Designing a nanobody against an Actinocorallia anti-sigma factor

The target was a protein from Actinocorallia herbida annotated as an anti-sigma regulatory factor (Ser/Thr protein kinase), possibly a single domain of it. The binding site lay mostly on beta strands that present positively charged, aromatic and small polar side chains.

Target sequence: MTQDDLFLTLLASPATPGLARTLISQRLTKWNMTDILDNALIVASELLANAVEAAPGAELRLHLRHVQNPRGILFRVWDPSPRAPLPRATAALTLTSIDAAPEDAWDHGGGWGLPIVQSLSTACGHTPTPPKGKWVWSHLTS

Starting nanobody: QVQLQESGGGLVQPGGSLRLSCAASGTIANSFFMGWYRQAPGKERELVASIFDTDEAYYAESVEGRFTISRDNVKNTLYLQMNSLKPEDTAMYYCRDDTSKSWGQGTQVTVSS

The two are predicted to dock like this:
């Protein structure tokens, strides 16, 4: 792994977010990016929880990259599930927005955390990886 | 706010080749995910190929082995090399920067004898 990248393969389990938090903290401290550390940890927890829920027990891939111009990080999680995260407009989460872009009833508690990721990220999204799986990602700027 | 402009489309015989280009108005160094999509008449727009900032590439099954996506961060340009073209490849081809959610205007590819 390069000094600008952290790549991990982890099992989708309840313990995965805690391990990832430790490794992310160490890298952001090394990169002198503690100003965004709290937000990065929240985003990572939400993305990992989404991946664990989408593909329990599967292998996940994690990528944390130091980026420049502007200074920041890219954090992304790959899971093998073919289902994209349901997009949520933060202002559209009213009583009448439950069917805005439904795929399945995967959302057991009012959302899988993408609104929090959207509010904290400079940019975020998901990108399919044929033949299977997808990356769900966040770009945070310092 | 990256602006994207496709070029290189045209009419080609089955088995022929084309190279599509997508010129960006600014740097693509932080365009972490870029891709080519296509839309044939009466069909949904579909992903053809995507490429990471790390140059890892992914392809739809229908084009695997025939198409090659690449990017040049110095020229701020995304490419799609299309070989062994078939009539079913006929579509409007669009460039997308998934990071900024930007689309190009499209370039038509027509494969006809």
């Amino acid at each position: 792994m390069t000094q600008d990248d952290l790549f991990l393969t982890l099992l989708a389990s309840p313990a995965t977010p805690g391990l990832a938090r430790t490794l992310i903290s160490q890298r952001l401290t090394k990169w002198n990016m503690t100003d965004i550390l709290d937000n990065a940890l929240i985003v990572a927890s939400e993305l990992l929880a989404n991946a664990v829920e989408a593909a329990p027990g599967a292998e996940l891939r994690l990528h944390l990259r130091h980026v420049q111009n502007p200074r920041g990080i890219l954090f992304r999680v790959w899971d093998p599930s073919p289902r994209a995260p349901l997009p949520r407009a933060t202002a559209a989460l009213t009583l009448t927005s439950i069917d805005a872009a439904p795929e399945d009833a995967w959302d057991h508690g009012g959302g899988w955390g993408l609104p929090i990721v959207q509010s904290l990220s400079t940019a975020c999204g998901h990108t399919p990886t044929p033949p299977k799986g997808k990356w769900v990602w966040s770009h945070l700027t310092s | 706010q990256v602006q994207l402009q496709e070029s290189g489309g045209g009419l080609v015989q089955p088995g022929g080749s084309l190279r599509l280009s997508c010129a960006a108005s600014g740097t693509i160094a932080n365009s972490f995910f870029m891709g080519w999509y296509r839309q044939a008449p009466g069909k949904e727009r579909e992903l053809v190929a995507s490429i990471f900032d790390t140059d890892e590439a992914y392809y739809a099954e229908s084009v695997e082995g025939r198409f090659t996506i690449s990017r040049d961060n110095v020229k701020n340009t995304l490419y799609l090399q299309m070989n062994s073209l078939k009539p079913e490849d006929t579509a409007m081809y669009y460039c997308r920067d998934d990071t900024s959610k930007s689309w190009g205007q499209g370039t038509q590819v027509t494969v006809s004898s």

Residues are numbered sequentially along each chain, without an antibody numbering scheme. All structures and changes in binding described here were computed, and none was checked by measurement.

At the start, the nanobody's CDR1 loop lay against the target's Val67, Leu74, Thr127, Trp137 and His139. CDR2 met Arg65, Arg76, Thr129 and Trp135, while CDR3 reached Cys124, Thr127 and Trp137. Each trial mutated the template, meaning the best design so far, and was compared with it.

Trial 1. F33K in CDR1, together with Y59F in CDR2, sharply decreased predicted affinity. The binder's Phe33 had rested on the target's Arg76, Thr127 and Trp137, whereas Tyr59 only grazed the target's Pro130. The variant could not be placed reliably. Swapping a ring for a positive charge beside an arginine was a plausible cause, though the two mutations were not separated.

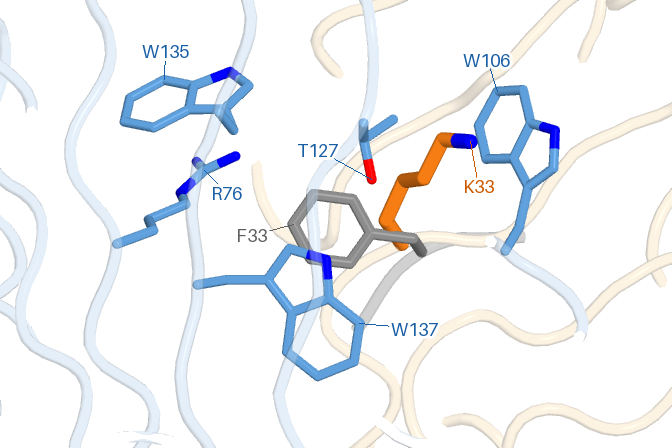
F33K near the target's Arg76, Thr127 and Trp137, with the old side chain in gray, the new one in orange and target residues in blue. Throughout, dashed lines are the polar contacts of just the one model drawn; the discussion ignores those that don't recur across predictions.

Trial 2. F52Y in CDR2 was far inferior by the score. The binder's Phe52 had packed against the target's Trp135, and with tyrosine there the complex had no dependable pose. Tyrosine adds only a hydroxyl, so this spot may have lacked room or a hydrogen-bonding partner for it.

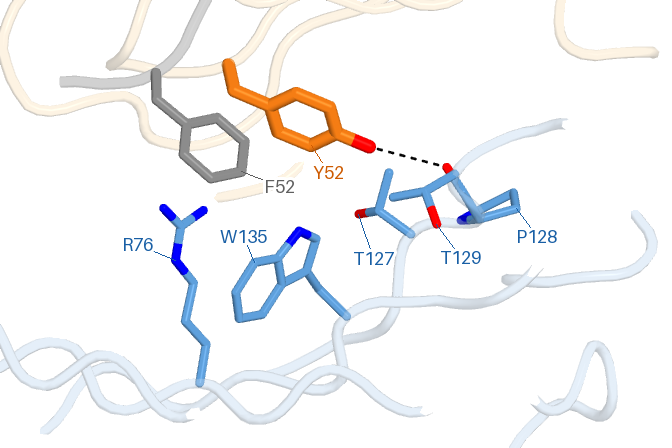
F52Y with the target's Arg76, Thr127 and Trp135.

Trial 3. With A29S in CDR1 and S100T in CDR3, predicted binding was improved. Neither position made steady contact with the target before or after, so any effect was probably indirect. Elsewhere, the binder's Phe33 gained packing on the target's Leu74, and Glu56 replaced Asp53 as the salt-bridge partner of the target's Arg76. Both mutations entered the template.

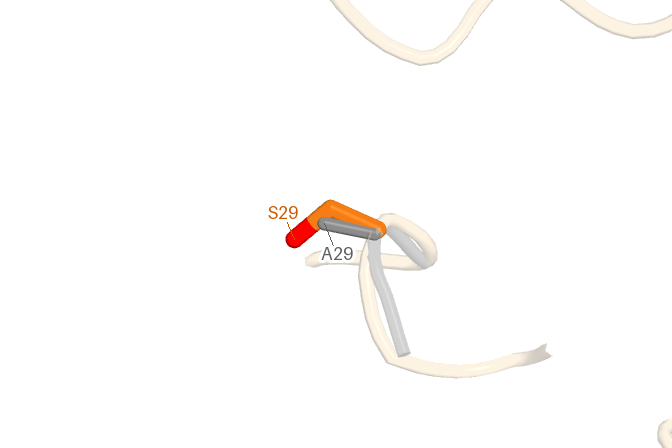
A29S, with the old binder laid onto the new pose and no target residue near enough to draw.

Trial 4. N30P in CDR1 greatly increased predicted affinity. The binder's Asn30 had hydrogen-bonded to the backbone of the target's Asn69, while the new proline packed against Asn69, Pro70 and His139. Proline restricts the backbone and may have steadied the loop in a suitable shape. The binder's rings also rearranged: Phe33 moved from the target's Leu74 to Trp135, and Phe52 left Thr127 and Trp135 for His63 and Arg65. This design became the template.

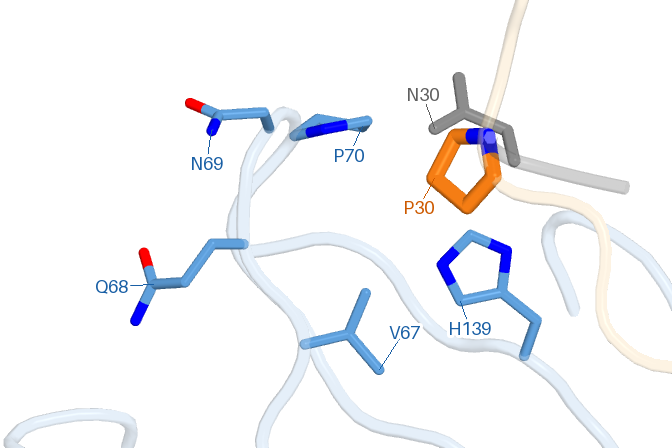
N30P beside the target's Asn69, Pro70 and His139.

Trial 5. F32I in CDR1 and E56D in CDR2 strongly reduced predicted binding. The binder's Phe32 had covered the target's Val67, Leu74 and His139, but isoleucine reached only Leu74. Asp56, one carbon shorter than glutamate, kept the salt bridge to the target's Arg76 and lost the hydrogen bond to Trp135. New contacts from the binder's Asp55 to Arg65 and Tyr58 to Trp135 did not compensate, and neither mutation could be blamed individually.

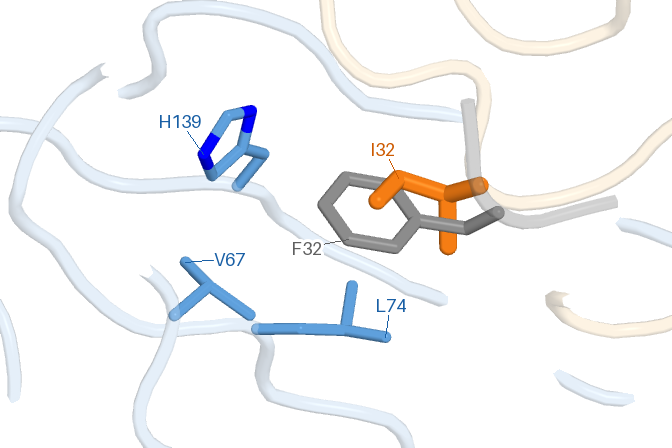
F32I with the target's Val67, Leu74 and His139.

Trial 6. T54D in CDR2 was inferior by the score. The binder's Thr54 had no steady target contact, and aspartate merely brushed the target's Arg65 without forming a salt bridge. The binder's Phe33 and Phe52 slipped back toward their earlier partners, and Pro30 lost the target's His139. Another negative charge in an already acidic loop may have disturbed its arrangement.

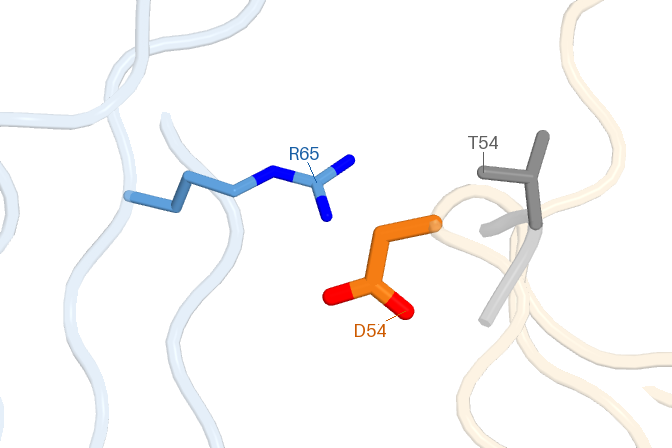
T54D near the target's Arg65.

Trial 7. After F52D and D53Y in CDR2, predicted affinity decreased steeply. The binder's Phe52 had spanned the target's His63, Arg65, Leu74 and Arg76, whereas aspartate offered only a salt bridge to Arg76. Tyr53 gave up the salt bridge to Arg65, instead packing on His63 and Arg65 and hydrogen-bonding to the target's Asp5 and His63. The pose shifted, and the binder's Glu56 lost both its partners. The order of ring and acid along this loop appeared to matter.

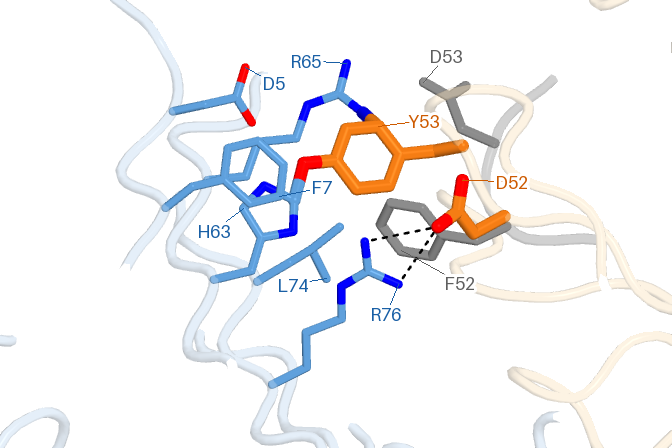
F52D and D53Y among the target's Asp5, His63, Arg65, Leu74 and Arg76.

Trial 8. Y59E in CDR2 left predicted binding essentially unchanged. Both side chains only skimmed the target's Pro130, although the binder's Glu61 picked up a contact with Pro131. Tolerance of so different a side chain suggested that position 59 contributed little. The template kept its tyrosine.

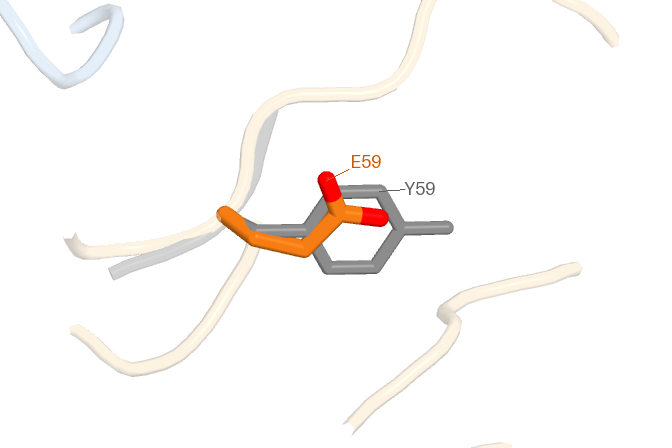
Y59E, with no target residue close enough to draw.

Trial 9. The CDR2 pair S50R and Y59K greatly reduced predicted binding. The binder's Ser50 had lightly touched the target's Thr127 and Pro128, and Tyr59 had been similarly marginal. No trustworthy pose emerged for the variant. A long arginine may have crowded the space at position 50, or two added positive charges may have suited this arginine-bearing surface poorly.

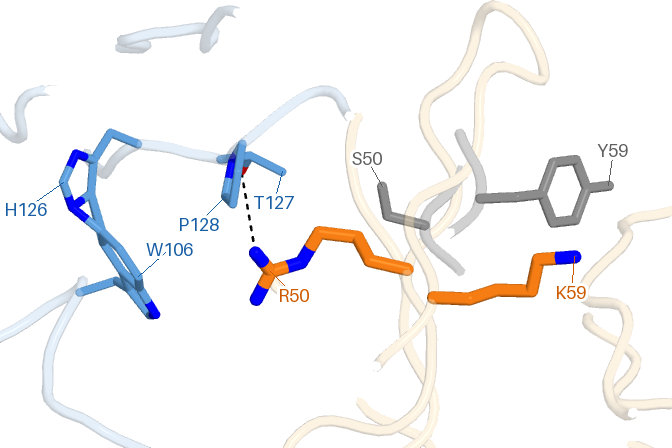
S50R and Y59K with the target's His126, Thr127 and Pro128.

Trial 10. Y58W in CDR2 proved far inferior by the score. The binder's Tyr58 had packed on the target's Thr129 and hydrogen-bonded to Trp135. Tryptophan instead packed on Pro130 and bonded to its backbone, and the binder's Glu56 also lost its bond to Trp135. The larger ring, lacking tyrosine's hydroxyl, seemed to dismantle the polar contacts around that target residue.

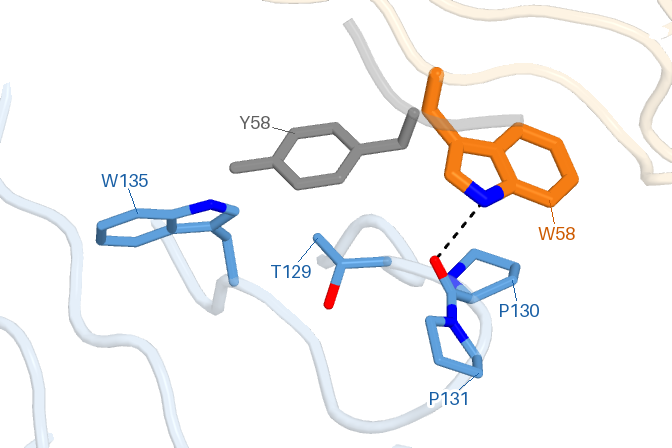
Y58W with the target's Thr129, Pro130 and Trp135.

Trial 11. Combining F33W in CDR1 with Y58I in CDR2 caused a large decrease in predicted affinity. The binder's Trp33 touched the same target residues as phenylalanine had: Thr127, Trp135 and Trp137. Ile58 stayed on Thr129 but could not hydrogen-bond to Trp135. That loss echoed trial 10, although the extra bulk at position 33 may also have hurt.

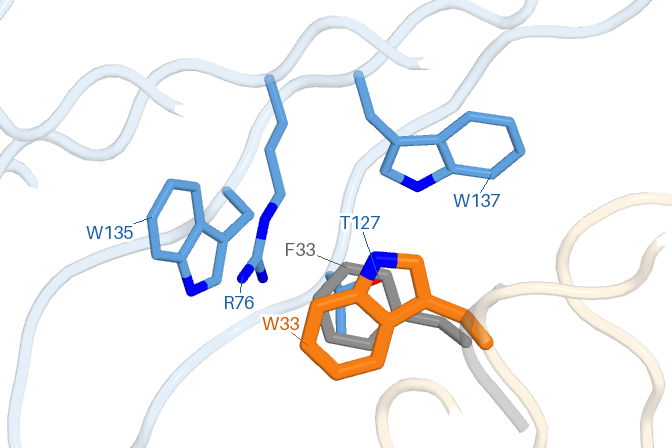
F33W against the target's Thr127, Trp135 and Trp137.

Trial 12. Predicted binding was much reduced by D53H and Y59Q in CDR2. The binder's Asp53 had formed a salt bridge with the target's Arg65, which the largely neutral histidine hardly touched. Gln59 remained at the fringe of Pro130. Since position 59 had tolerated glutamate, the lost charge pair was the likelier explanation.

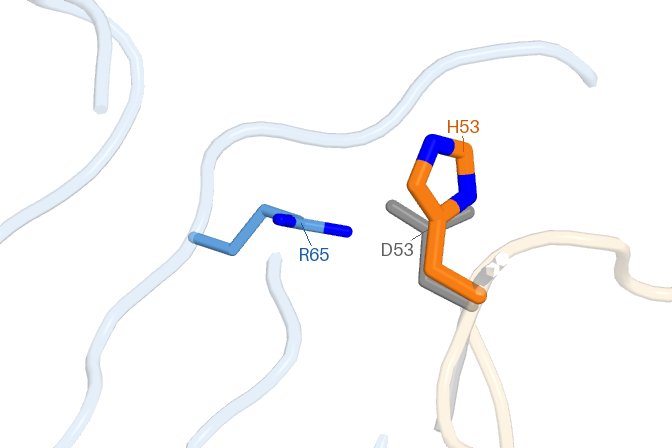
D53H beside the target's Arg65.

Trial 13. F32S in CDR1 with S50N in CDR2 increased predicted affinity. The binder's Ser32 abandoned phenylalanine's packing on the target's Val67, Leu74 and His139, while Asn50 reached far enough to hydrogen-bond to the backbone of Pro128. The binder's Ser31 gained hydrogen bonds to Arg65 and, through backbone, to His139, and Tyr58 added packing on Pro130. Meanwhile, Pro30 lost the target's Pro70 and His139, and Phe33 lost Trp137.

The new polar contacts apparently outweighed the lost packing, though neither mutation could take sole credit. A ring at position 32 was evidently dispensable here, which cast more suspicion on E56D in trial 5. Both mutations joined the template.

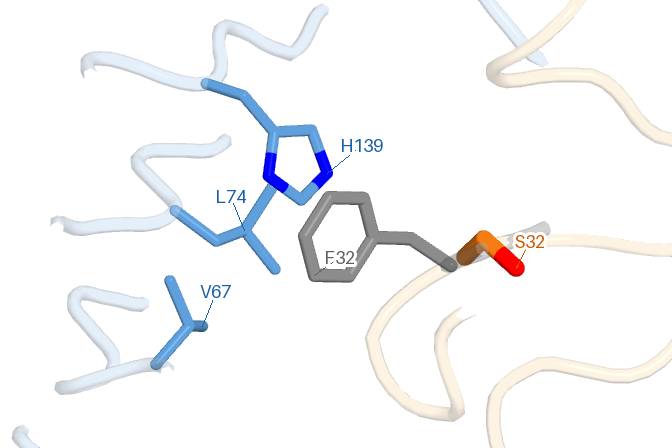
F32S with the target's Val67, Leu74 and His139.

Trial 14. F33S in CDR1 plus D98Q in CDR3 was greatly inferior by the score. The binder's Phe33 had lain on the target's Thr127 and Trp135, and Asp98 had hydrogen-bonded to Thr127. The variant had no reliable placement, perhaps because both of these holds on Thr127 were altered at once.

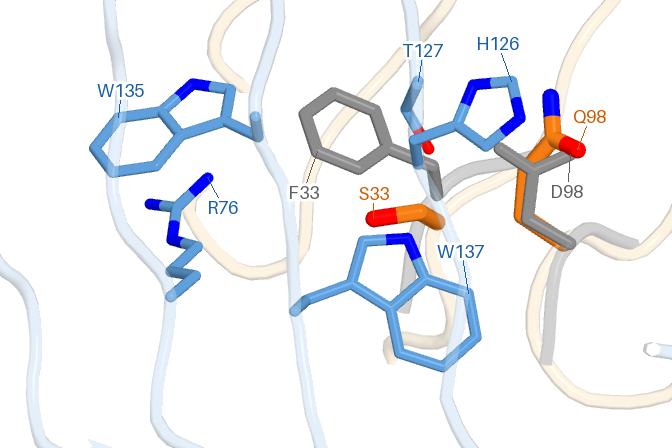
F33S and D98Q near the target's Thr127 and Trp135, with the variant laid onto the earlier design's pose.

Trial 15. With F33N in CDR1 and Y59F in CDR2, predicted affinity decreased sharply. Again no convincing pose was found. The binder's Tyr59 had scarcely met the target, so the more probable cause was replacing the Phe33 ring on the target's Thr127 and Trp135 with a small polar amide.

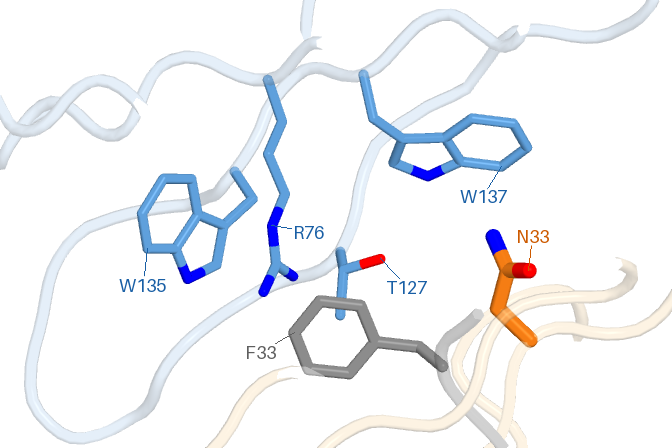
F33N with the target's Thr127, Trp135 and Trp137.

Trial 16. A57P in CDR2 made no appreciable difference to predicted binding. Neither alanine nor proline contacted the target steadily. The loop seemed to accept the added rigidity without benefiting, and the template retained alanine.

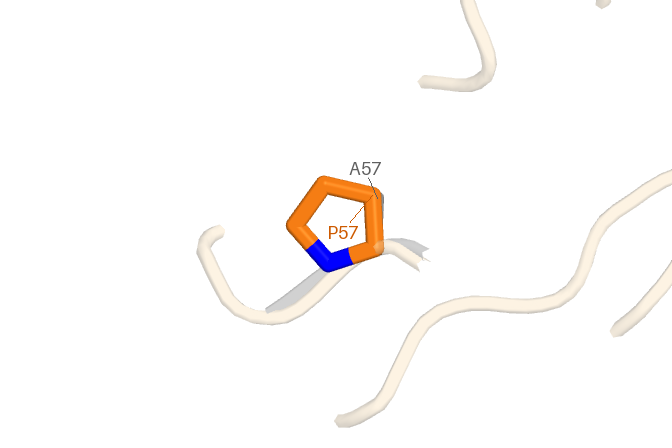
A57P, with no target residue within drawing range.

Trial 17. F33I in CDR1 and the reversion N50S in CDR2 markedly reduced predicted binding. The binder's Ile33 packed on the target's Trp137 in place of Thr127 and Trp135, and Ser50 lost the backbone hydrogen bond to Pro128. The contacts from the binder's Ser31 to His139 and Tyr58 to Pro130 also disappeared. Either mutation could have driven the decline.

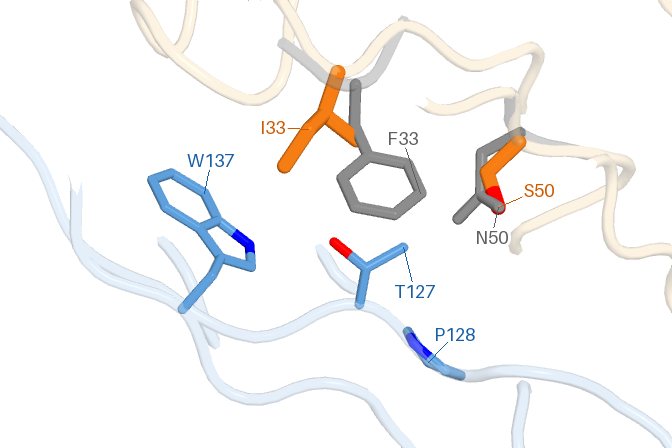
F33I and N50S with the target's Thr127, Pro128 and Trp137, the old binder laid onto the new pose.

Trial 18. P30T and F33I, both in CDR1, were far inferior by the score. The binder's Pro30 had only grazed the target's Arg65, and threonine made no steady contact. Ile33 again settled on Trp137, and Ser31 lost both hydrogen bonds. The binder's Phe52 traded the target's His63 for Thr127 and Trp135, while Asp53 gained a salt bridge to Arg76. A branched side chain may have been a poor substitute for the flat ring, and losing proline may have loosened the loop.

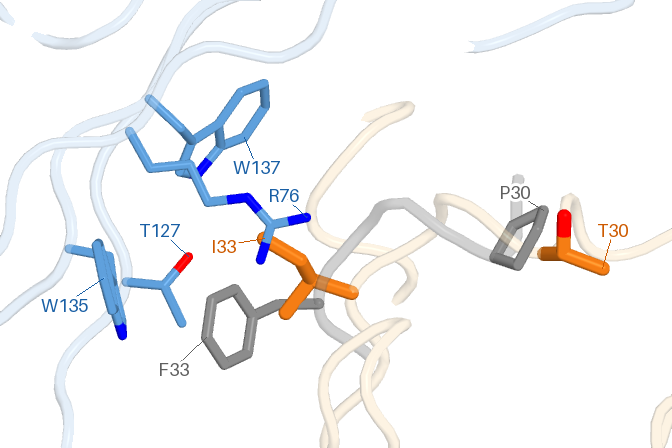
F33I and P30T with the target's Thr127, Trp135 and Trp137.

The best design overall came from trial 13 and carried A29S, N30P, F32S, S50N and S100T. It was far superior to the starting nanobody by the score, with a confidently predicted interface.

Final nanobody: QVQLQESGGGLVQPGGSLRLSCAASGTISPSSFMGWYRQAPGKERELVANIFDTDEAYYAESVEGRFTISRDNVKNTLYLQMNSLKPEDTAMYYCRDDTTKSWGQGTQVTVSS

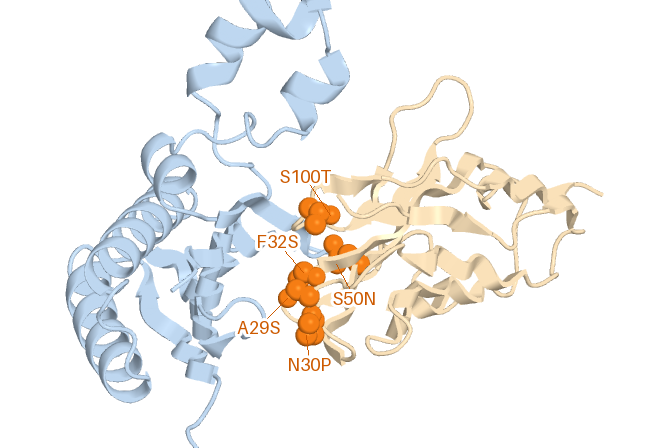
The whole final complex, with the target in pale blue, the binder in pale orange and side chains that differ from the start as orange spheres.

For this target, the predictions favored a binder with two phenylalanines: Phe33 on the target's Thr127 and Trp135, and Phe52 across His63, Arg65, Leu74 and Arg76. Beside them, the binder's Asp53 paired with Arg65 and Glu56 with Arg76, while Glu56 and Tyr58 both hydrogen-bonded to Trp135. The favored design also had proline at position 30, a small residue at 32, Ser31 bonding to the target's Arg65 and His139, and Asn50 reaching the Pro128 backbone. The binder's Leu47, Asp98 and Lys101 completed the interface at the target's Pro128 and Pro130, Thr127 and Cys124, respectively, although their individual importance was not tested.

The predictions argued against a hydroxyl on the ring at 52, an extra acid at 54 and tryptophan at 58. Every variant that replaced Phe33, Asp53 or Glu56, or added a positive charge, also fared much worse, though always alongside a second mutation. Positions 57 and 59 each accepted a substitution without predicted gain and looked like the safer places to vary.